Interviewer: The target is a CENP-V/GFA domain-containing protein, with this sequence: MSDFQTETTPTARKQHKCCECYGVIGPGQKYQLITGSWDGDMDTFKTCIPCVEARTWATAQPEWGGDGEHLYYFGRLDVDLADLAPEIRSQDGRRFHAYRLQALMSRRRNAGRASRAAA

The starting binder is a 78-residue minibinder: NLKERVIELLERMVKRVEEFGRNGVSEDYLEKLKNFLEFAKELLENKEYNEEEIREILEVILEKYQNYYDKIFEEELQ

Modelled complex:
Amino acid sequence: MSDFQTETTPTARKQHKCCECYGVIGPGQKYQLITGSWDGDMDTFKTCIPCVEARTWATAQPEWGGDGEHLYYFGRLDVDLADLAPEIRSQDGRRFHAYRLQALMSRRRNAGRASRAAA
Amino acid sequence: NLKERVIELLERMVKRVEEFGRNGVSEDYLEKLKNFLEFAKELLENKEYNEEEIREILEVILEKYQNYYDKIFEEELQ
């Protein structure tokens, strides 16, 4: 368990990589920063706002089987959405929304890959 | 007509996914991809969408299909 953990929403001063979609967090963009100590080791996790919103939406669904955001494993959002979508059997549009969130994550990943390669 | 073309594309994608299954590719990936493609077809068949909405749905279909295909290819390189 973490010894200490903080969460802030800073504005990026330089380019960062989102831990969920691997997309670009560019200068001037807000992002979620979680900094903490786990077993004496300091770690940080930077998440773009669209992925933070996607995680919040996913964990709020009745079909969600995880323990919520504070027990959430960083870096697993795409897998979690892939597991959630088929469990949504209702015809209320939520299943397509989960698939759409994955597609948007993939687009950010591809754009970030291209941007870093050009740098 | 755009709706019908997207449905035809989905039918072709399902057929190709079934061919991958016969060649020993990971069944879990293929099952998830097939379930998505069939869901997308049912979505288009059961609701009326304007052209812009159908294009957004198509973009999701193409992105999901390419992403699963890349994962299948990466696994086969082992």

Where do they meet?

Designer: The binder's second and third helices lie against a mostly helical site. It includes the target's aromatic F96 and Y99, small A103, polar Q102 and S106, basic R95, R100 and R107, and acidic D78 and D83. Every structure and every effect on binding here is computed, not measured. Each step mutates the binder and is compared with the incumbent, the best design so far.

Interviewer: The first step is E56W/V60Y/E63F. What do those residues touch?

Designer: On helix 3, E56 forms a salt bridge with the target's R100, V60 rests against F96, R100 and A103, and E63 meets A103 and R107 while hydrogen-bonding to S106 and N110. The modelled interaction gets much weaker, with no reliable placement of the binder. Three aromatics may crowd the interface while removing polar contacts.

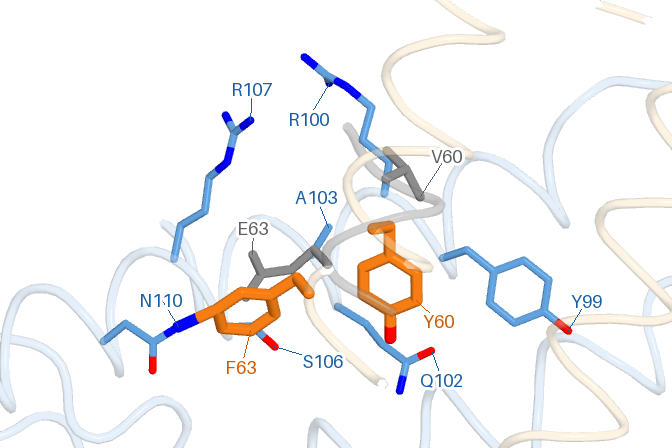
V60Y and E63F near the target's R100, A103 and R107, with old side chains gray, new ones orange and target residues blue. In every panel, a dashed line is a polar contact in that particular model; only those that persist from model to model count as bonds in the text.

Interviewer: What about V60I alone, facing the target's F96, R100 and A103?

Designer: The modelled interaction weakens sharply, and the binding mode becomes uncertain. Isoleucine adds just one carbon, so the fit here seems sensitive to shape.

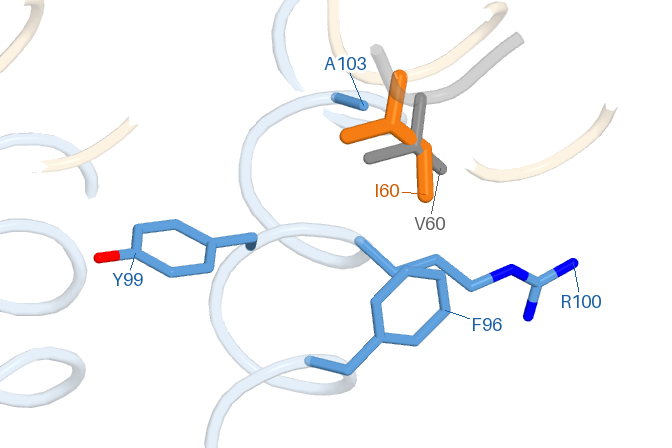
V60I with the target's F96, Y99, R100 and A103.

Interviewer: And L43V, on helix 2?

Designer: L43 leans on the target's F96. With valine the modelled interaction is far weaker, and no dependable complex emerges. The shorter side chain probably cannot reach the ring.

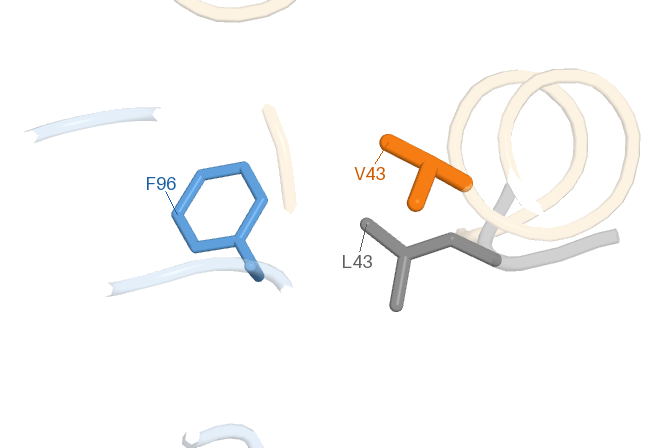
L43V beside the target's F96.

Interviewer: How does F36W/F39Q/L43F fare?

Designer: The binder's F36 touches the target's Y99, F39 spans R95, F96 and Y99, and L43 meets F96. The modelled interaction again gets much weaker, leaving the placement unclear. Reshaping this greasy patch and adding a polar glutamine may spoil the fit, though no single mutation can be blamed.

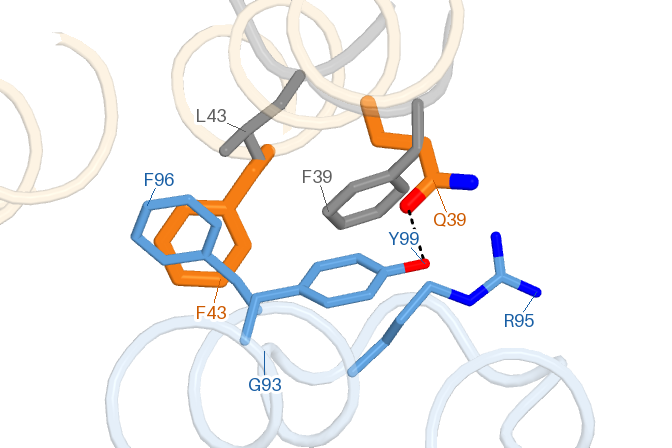
F39Q and L43F with the target's R95, F96 and Y99.

Interviewer: What happens with K32R/E63T/N67S?

Designer: The binder's K32 pairs with the target's D83, E63 contacts A103, S106, R107 and N110, and N67 only grazes S106 and R109. The modelled interaction becomes much stronger, making this the incumbent. R32 keeps the salt bridge and adds contact with A82. T63 sits against A103 and hydrogen-bonds to R107, while S67 just brushes S106. Smaller side chains may let helix 3 settle better, but the credit belongs to the three together.

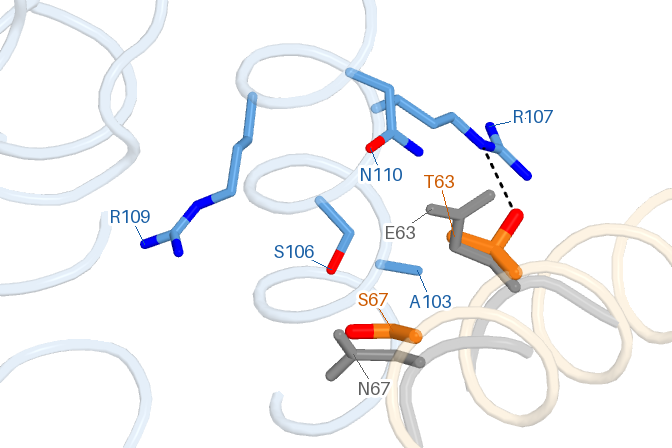
E63T and N67S near the target's A103, S106 and R107.

Interviewer: From there, what does F39I/V60T/S67Q do?

Designer: The binder's F39 covers the target's R95, F96 and Y99, V60 meets F96 and R100, and S67 skims S106. The result is a far weaker modelled interaction without a trustworthy arrangement. Losing a broad ring and putting a hydroxyl into a nonpolar contact could both contribute.

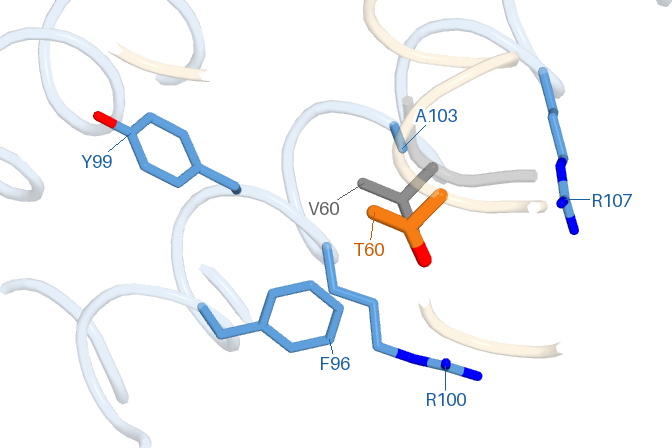
V60T with the target's F96, Y99 and R100.

Interviewer: V60I returns, now in this incumbent. What happens at its contact with the target's F96 and R100?

Designer: As before, the modelled interaction gets much weaker and the binder finds no convincing position. The mutations carried forward evidently do not make isoleucine acceptable.

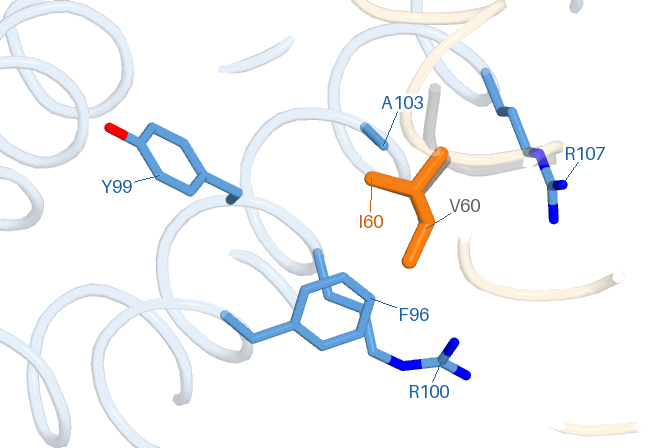
V60I near the target's F96, R100 and A103.

Interviewer: What about F36L?

Designer: The binder's F36 lies against the target's Y99. Leucine weakens the modelled interaction greatly, and the docking becomes unreliable. It is still hydrophobic, which suggests that the ring's flat shape or reach matters.

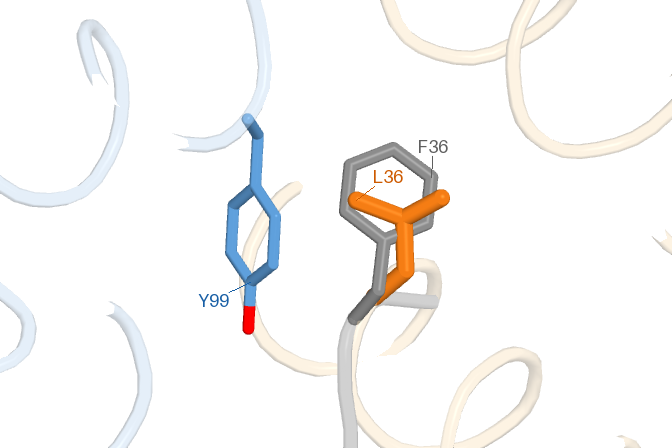
F36L beside the target's Y99.

Interviewer: And I57F, on helix 3?

Designer: I57 touches the target's F96. The modelled interaction is much weaker, with no well-defined complex. Several binder side chains already surround F96, so another ring may not fit.

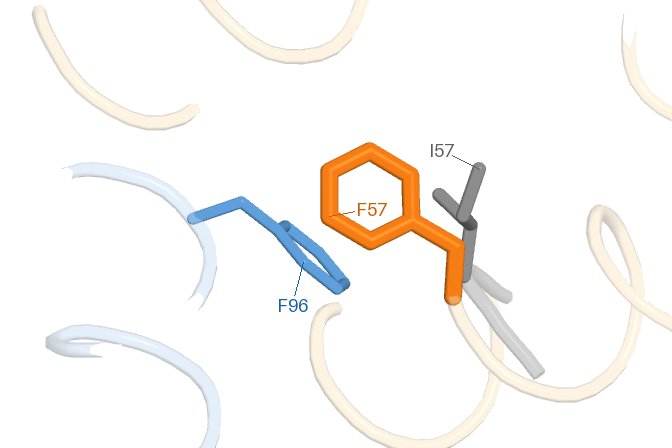
I57F beside the target's F96, with the variant laid onto the earlier design's pose.

Interviewer: How about F39M/E56R/V60L?

Designer: The binder's F39 contacts the target's R95, F96 and Y99, E56 pairs with R100, and V60 meets F96 and R100. The strength of the modelled interaction falls steeply, and the placement is doubtful. Arginine at 56 would put like charges together, a plausible cost alongside the two altered hydrophobic shapes.

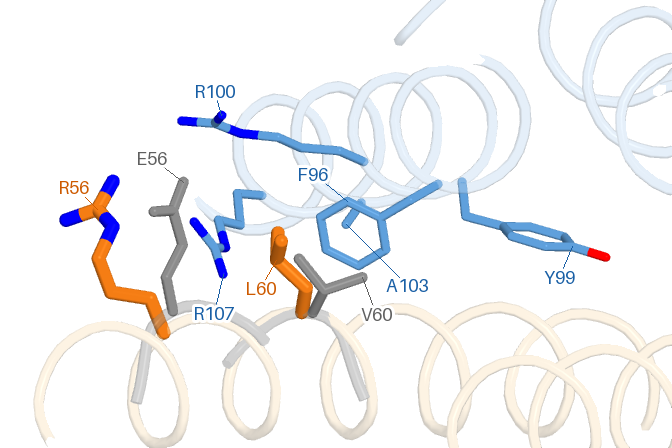
V60L and E56R near the target's F96 and R100, with the variant laid onto the earlier design's pose.

Interviewer: What does K64R do?

Designer: The binder's K64 runs along the target's Y99 and hydrogen-bonds to Q102. The modelled interaction gets far weaker. Yet R64 keeps that bond and touches Y99, Q102 and A103, so the contacts do not explain the loss.

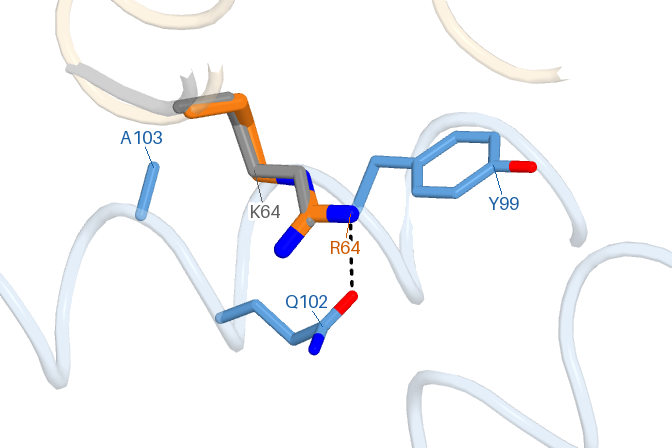
K64R with the target's Y99, Q102 and A103.

Interviewer: And A40M, on helix 2?

Designer: A40 has no consistent contact with the target. The modelled interaction gets stronger, and this becomes the incumbent. M40 reaches the target's F96, probably filling space that alanine leaves empty. Elsewhere, the binder's V60 gains contact with Y99, while R32 loses A82 and E59 loses its salt bridge to R107.

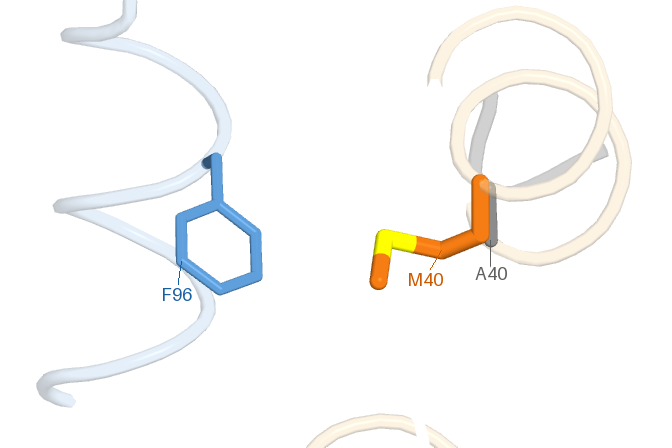
A40M beside the target's F96.

Interviewer: With methionine in place, what about V60W?

Designer: V60 now nestles among the target's F96, Y99, R100 and A103. Tryptophan makes the modelled interaction much weaker, and no credible binding mode remains. Its double ring is probably a poor match for a space that suits valine.

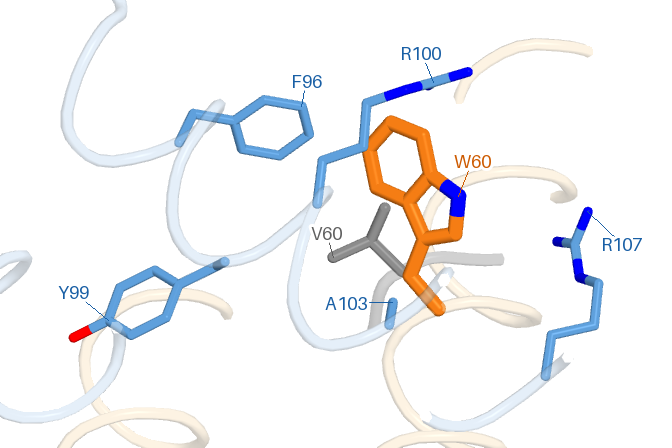
V60W among the target's F96, Y99, R100 and A103.

Interviewer: What comes of F39N/V60F/K64L?

Designer: The binder's F39 covers the target's R95, F96 and Y99, V60 meets F96, Y99, R100 and A103, and K64 touches and hydrogen-bonds to Q102. The modelled interaction weakens greatly, although the binder still docks. N39 hydrogen-bonds to R95 and Y99 but loses F96. F60 gives up Y99 and reaches R107, and L64 meets Y99, Q102 and A103. New contacts elsewhere, including the binder's E42 bonding to the target's S90, apparently cannot make up for the altered core.

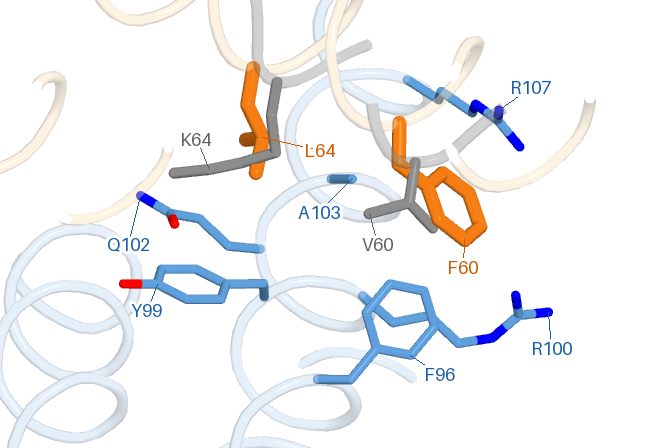
V60F and K64L near the target's F96, Y99, Q102 and A103.

Interviewer: And K64L by itself, replacing the lysine that bonds to the target's Q102?

Designer: The modelled interaction strengthens, giving a new incumbent. L64 lies against Y99, Q102 and A103. The binder's Y68 now touches and hydrogen-bonds to Q102, and N35 gains a backbone hydrogen bond with the target's R95. Given the arginine result, this spot seems to prefer a compact nonpolar side chain to a long charged one. It also suggests that the previous step's loss comes from F39N, V60F or both.

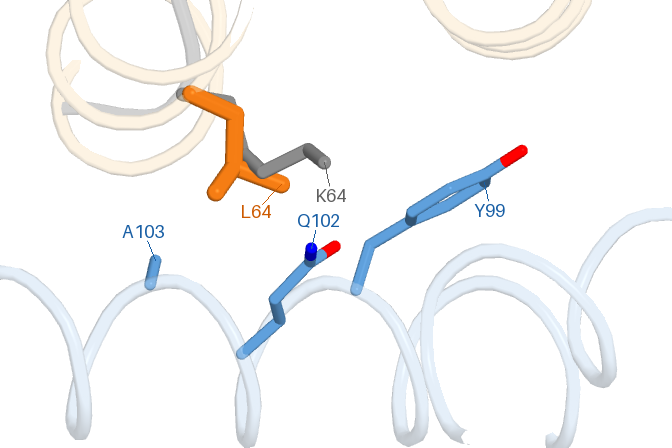
K64L with the target's Y99, Q102 and A103.

Interviewer: What does E59D change?

Designer: In this incumbent, the binder's E59 makes no lasting target contact. The modelled interaction stays about the same, so the mutation is not kept. D59 does form a salt bridge with the target's R107, but a pair exposed to water may add little.

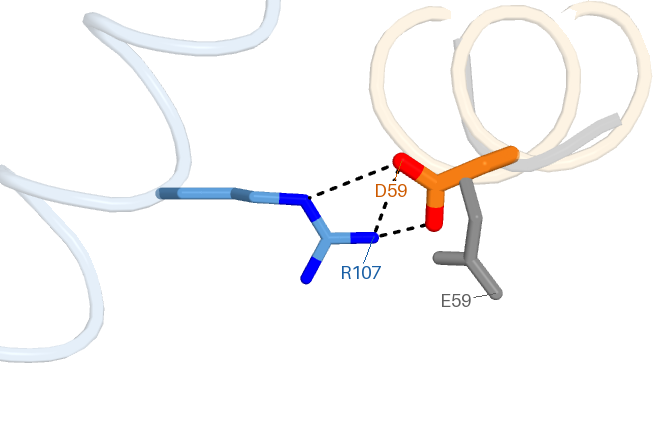
E59D beside the target's R107.

Interviewer: How does R32Q/F36W/M40E fare?

Designer: The binder's R32 pairs with the target's D83, F36 meets Y99, and M40 meets F96. The modelled interaction gets far weaker, with the binder's position unresolved. The step removes a charge pair, enlarges a ring and puts an acid by a hydrophobic patch, any of which could hurt.

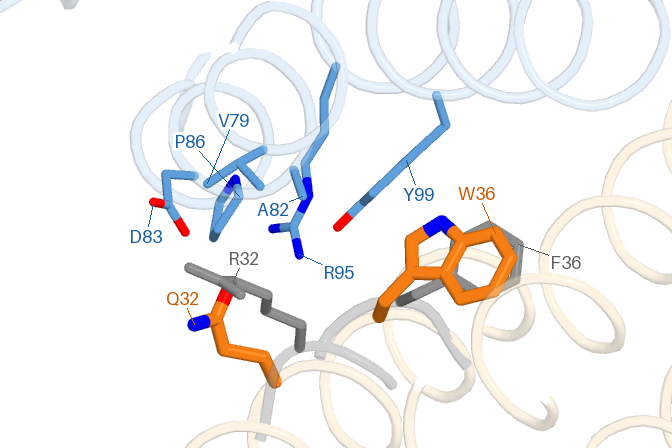
R32Q and F36W near the target's D83 and Y99, with the variant laid onto the earlier design's pose.

Interviewer: And D70E, on helix 3?

Designer: D70 has no regular partner on the target. The modelled interaction is essentially unchanged, and the incumbent stays. E70 reaches the target's R113, but this peripheral salt bridge seems to contribute little.

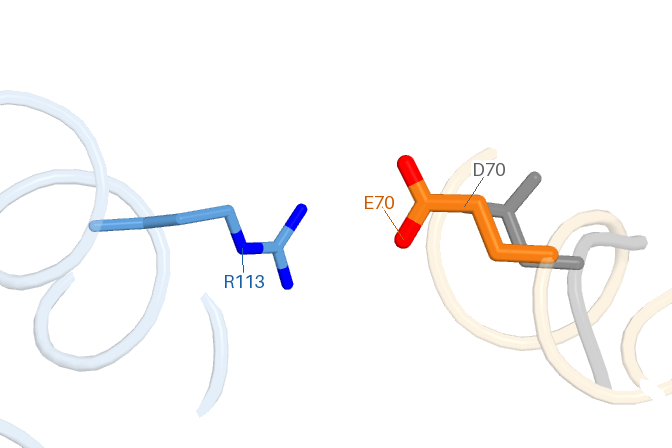
D70E beside the target's R113.

Interviewer: Which design is best overall?

Designer: The one carrying K32R/A40M/E63T/K64L/N67S. Its modelled interaction is much stronger than the starting binder's, and its interface is confidently predicted. Its sequence is: NLKERVIELLERMVKRVEEFGRNGVSEDYLERLKNFLEFMKELLENKEYNEEEIREILEVILTLYQSYYDKIFEEELQ

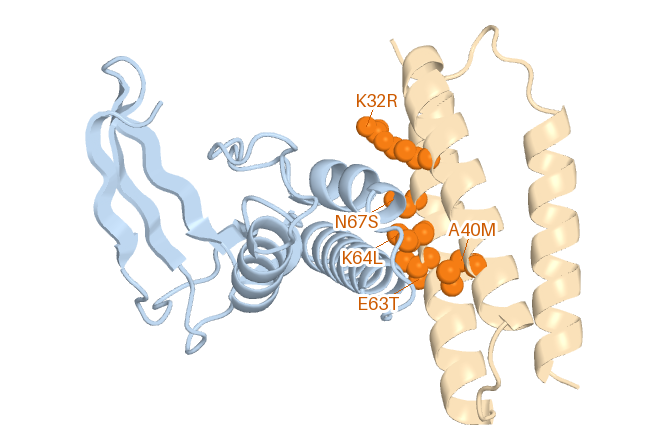
The final complex, with the target pale blue, the binder pale orange and side chains that differ from the start as orange spheres.

Interviewer: So what does this target want from a binder?

Designer: The predictions favor a closely fitted hydrophobic surface around the target's F96 and Y99. On binder helix 2, that means phenylalanines at 36 and 39, methionine at 40 and leucine at 43, although position 39 is only ever changed alongside others. On helix 3, they favor isoleucine at 57, valine at 60 and leucine at 64, with Y68 bonding to the target's Q102.

Around that core, the favored design pairs R32 with the target's D83 and E56 with R100, and has small T63 and S67 near A103 and S106. Those choices are not tested singly.

The predictions argue against shrinking the binder's 36 or 43, putting a ring at 57 or arginine at 64, and replacing V60, where even isoleucine is costly. Extra salt bridges at the edge bring no clear predicted gain, whereas well-fitted nonpolar contact with the target's two aromatic rings does.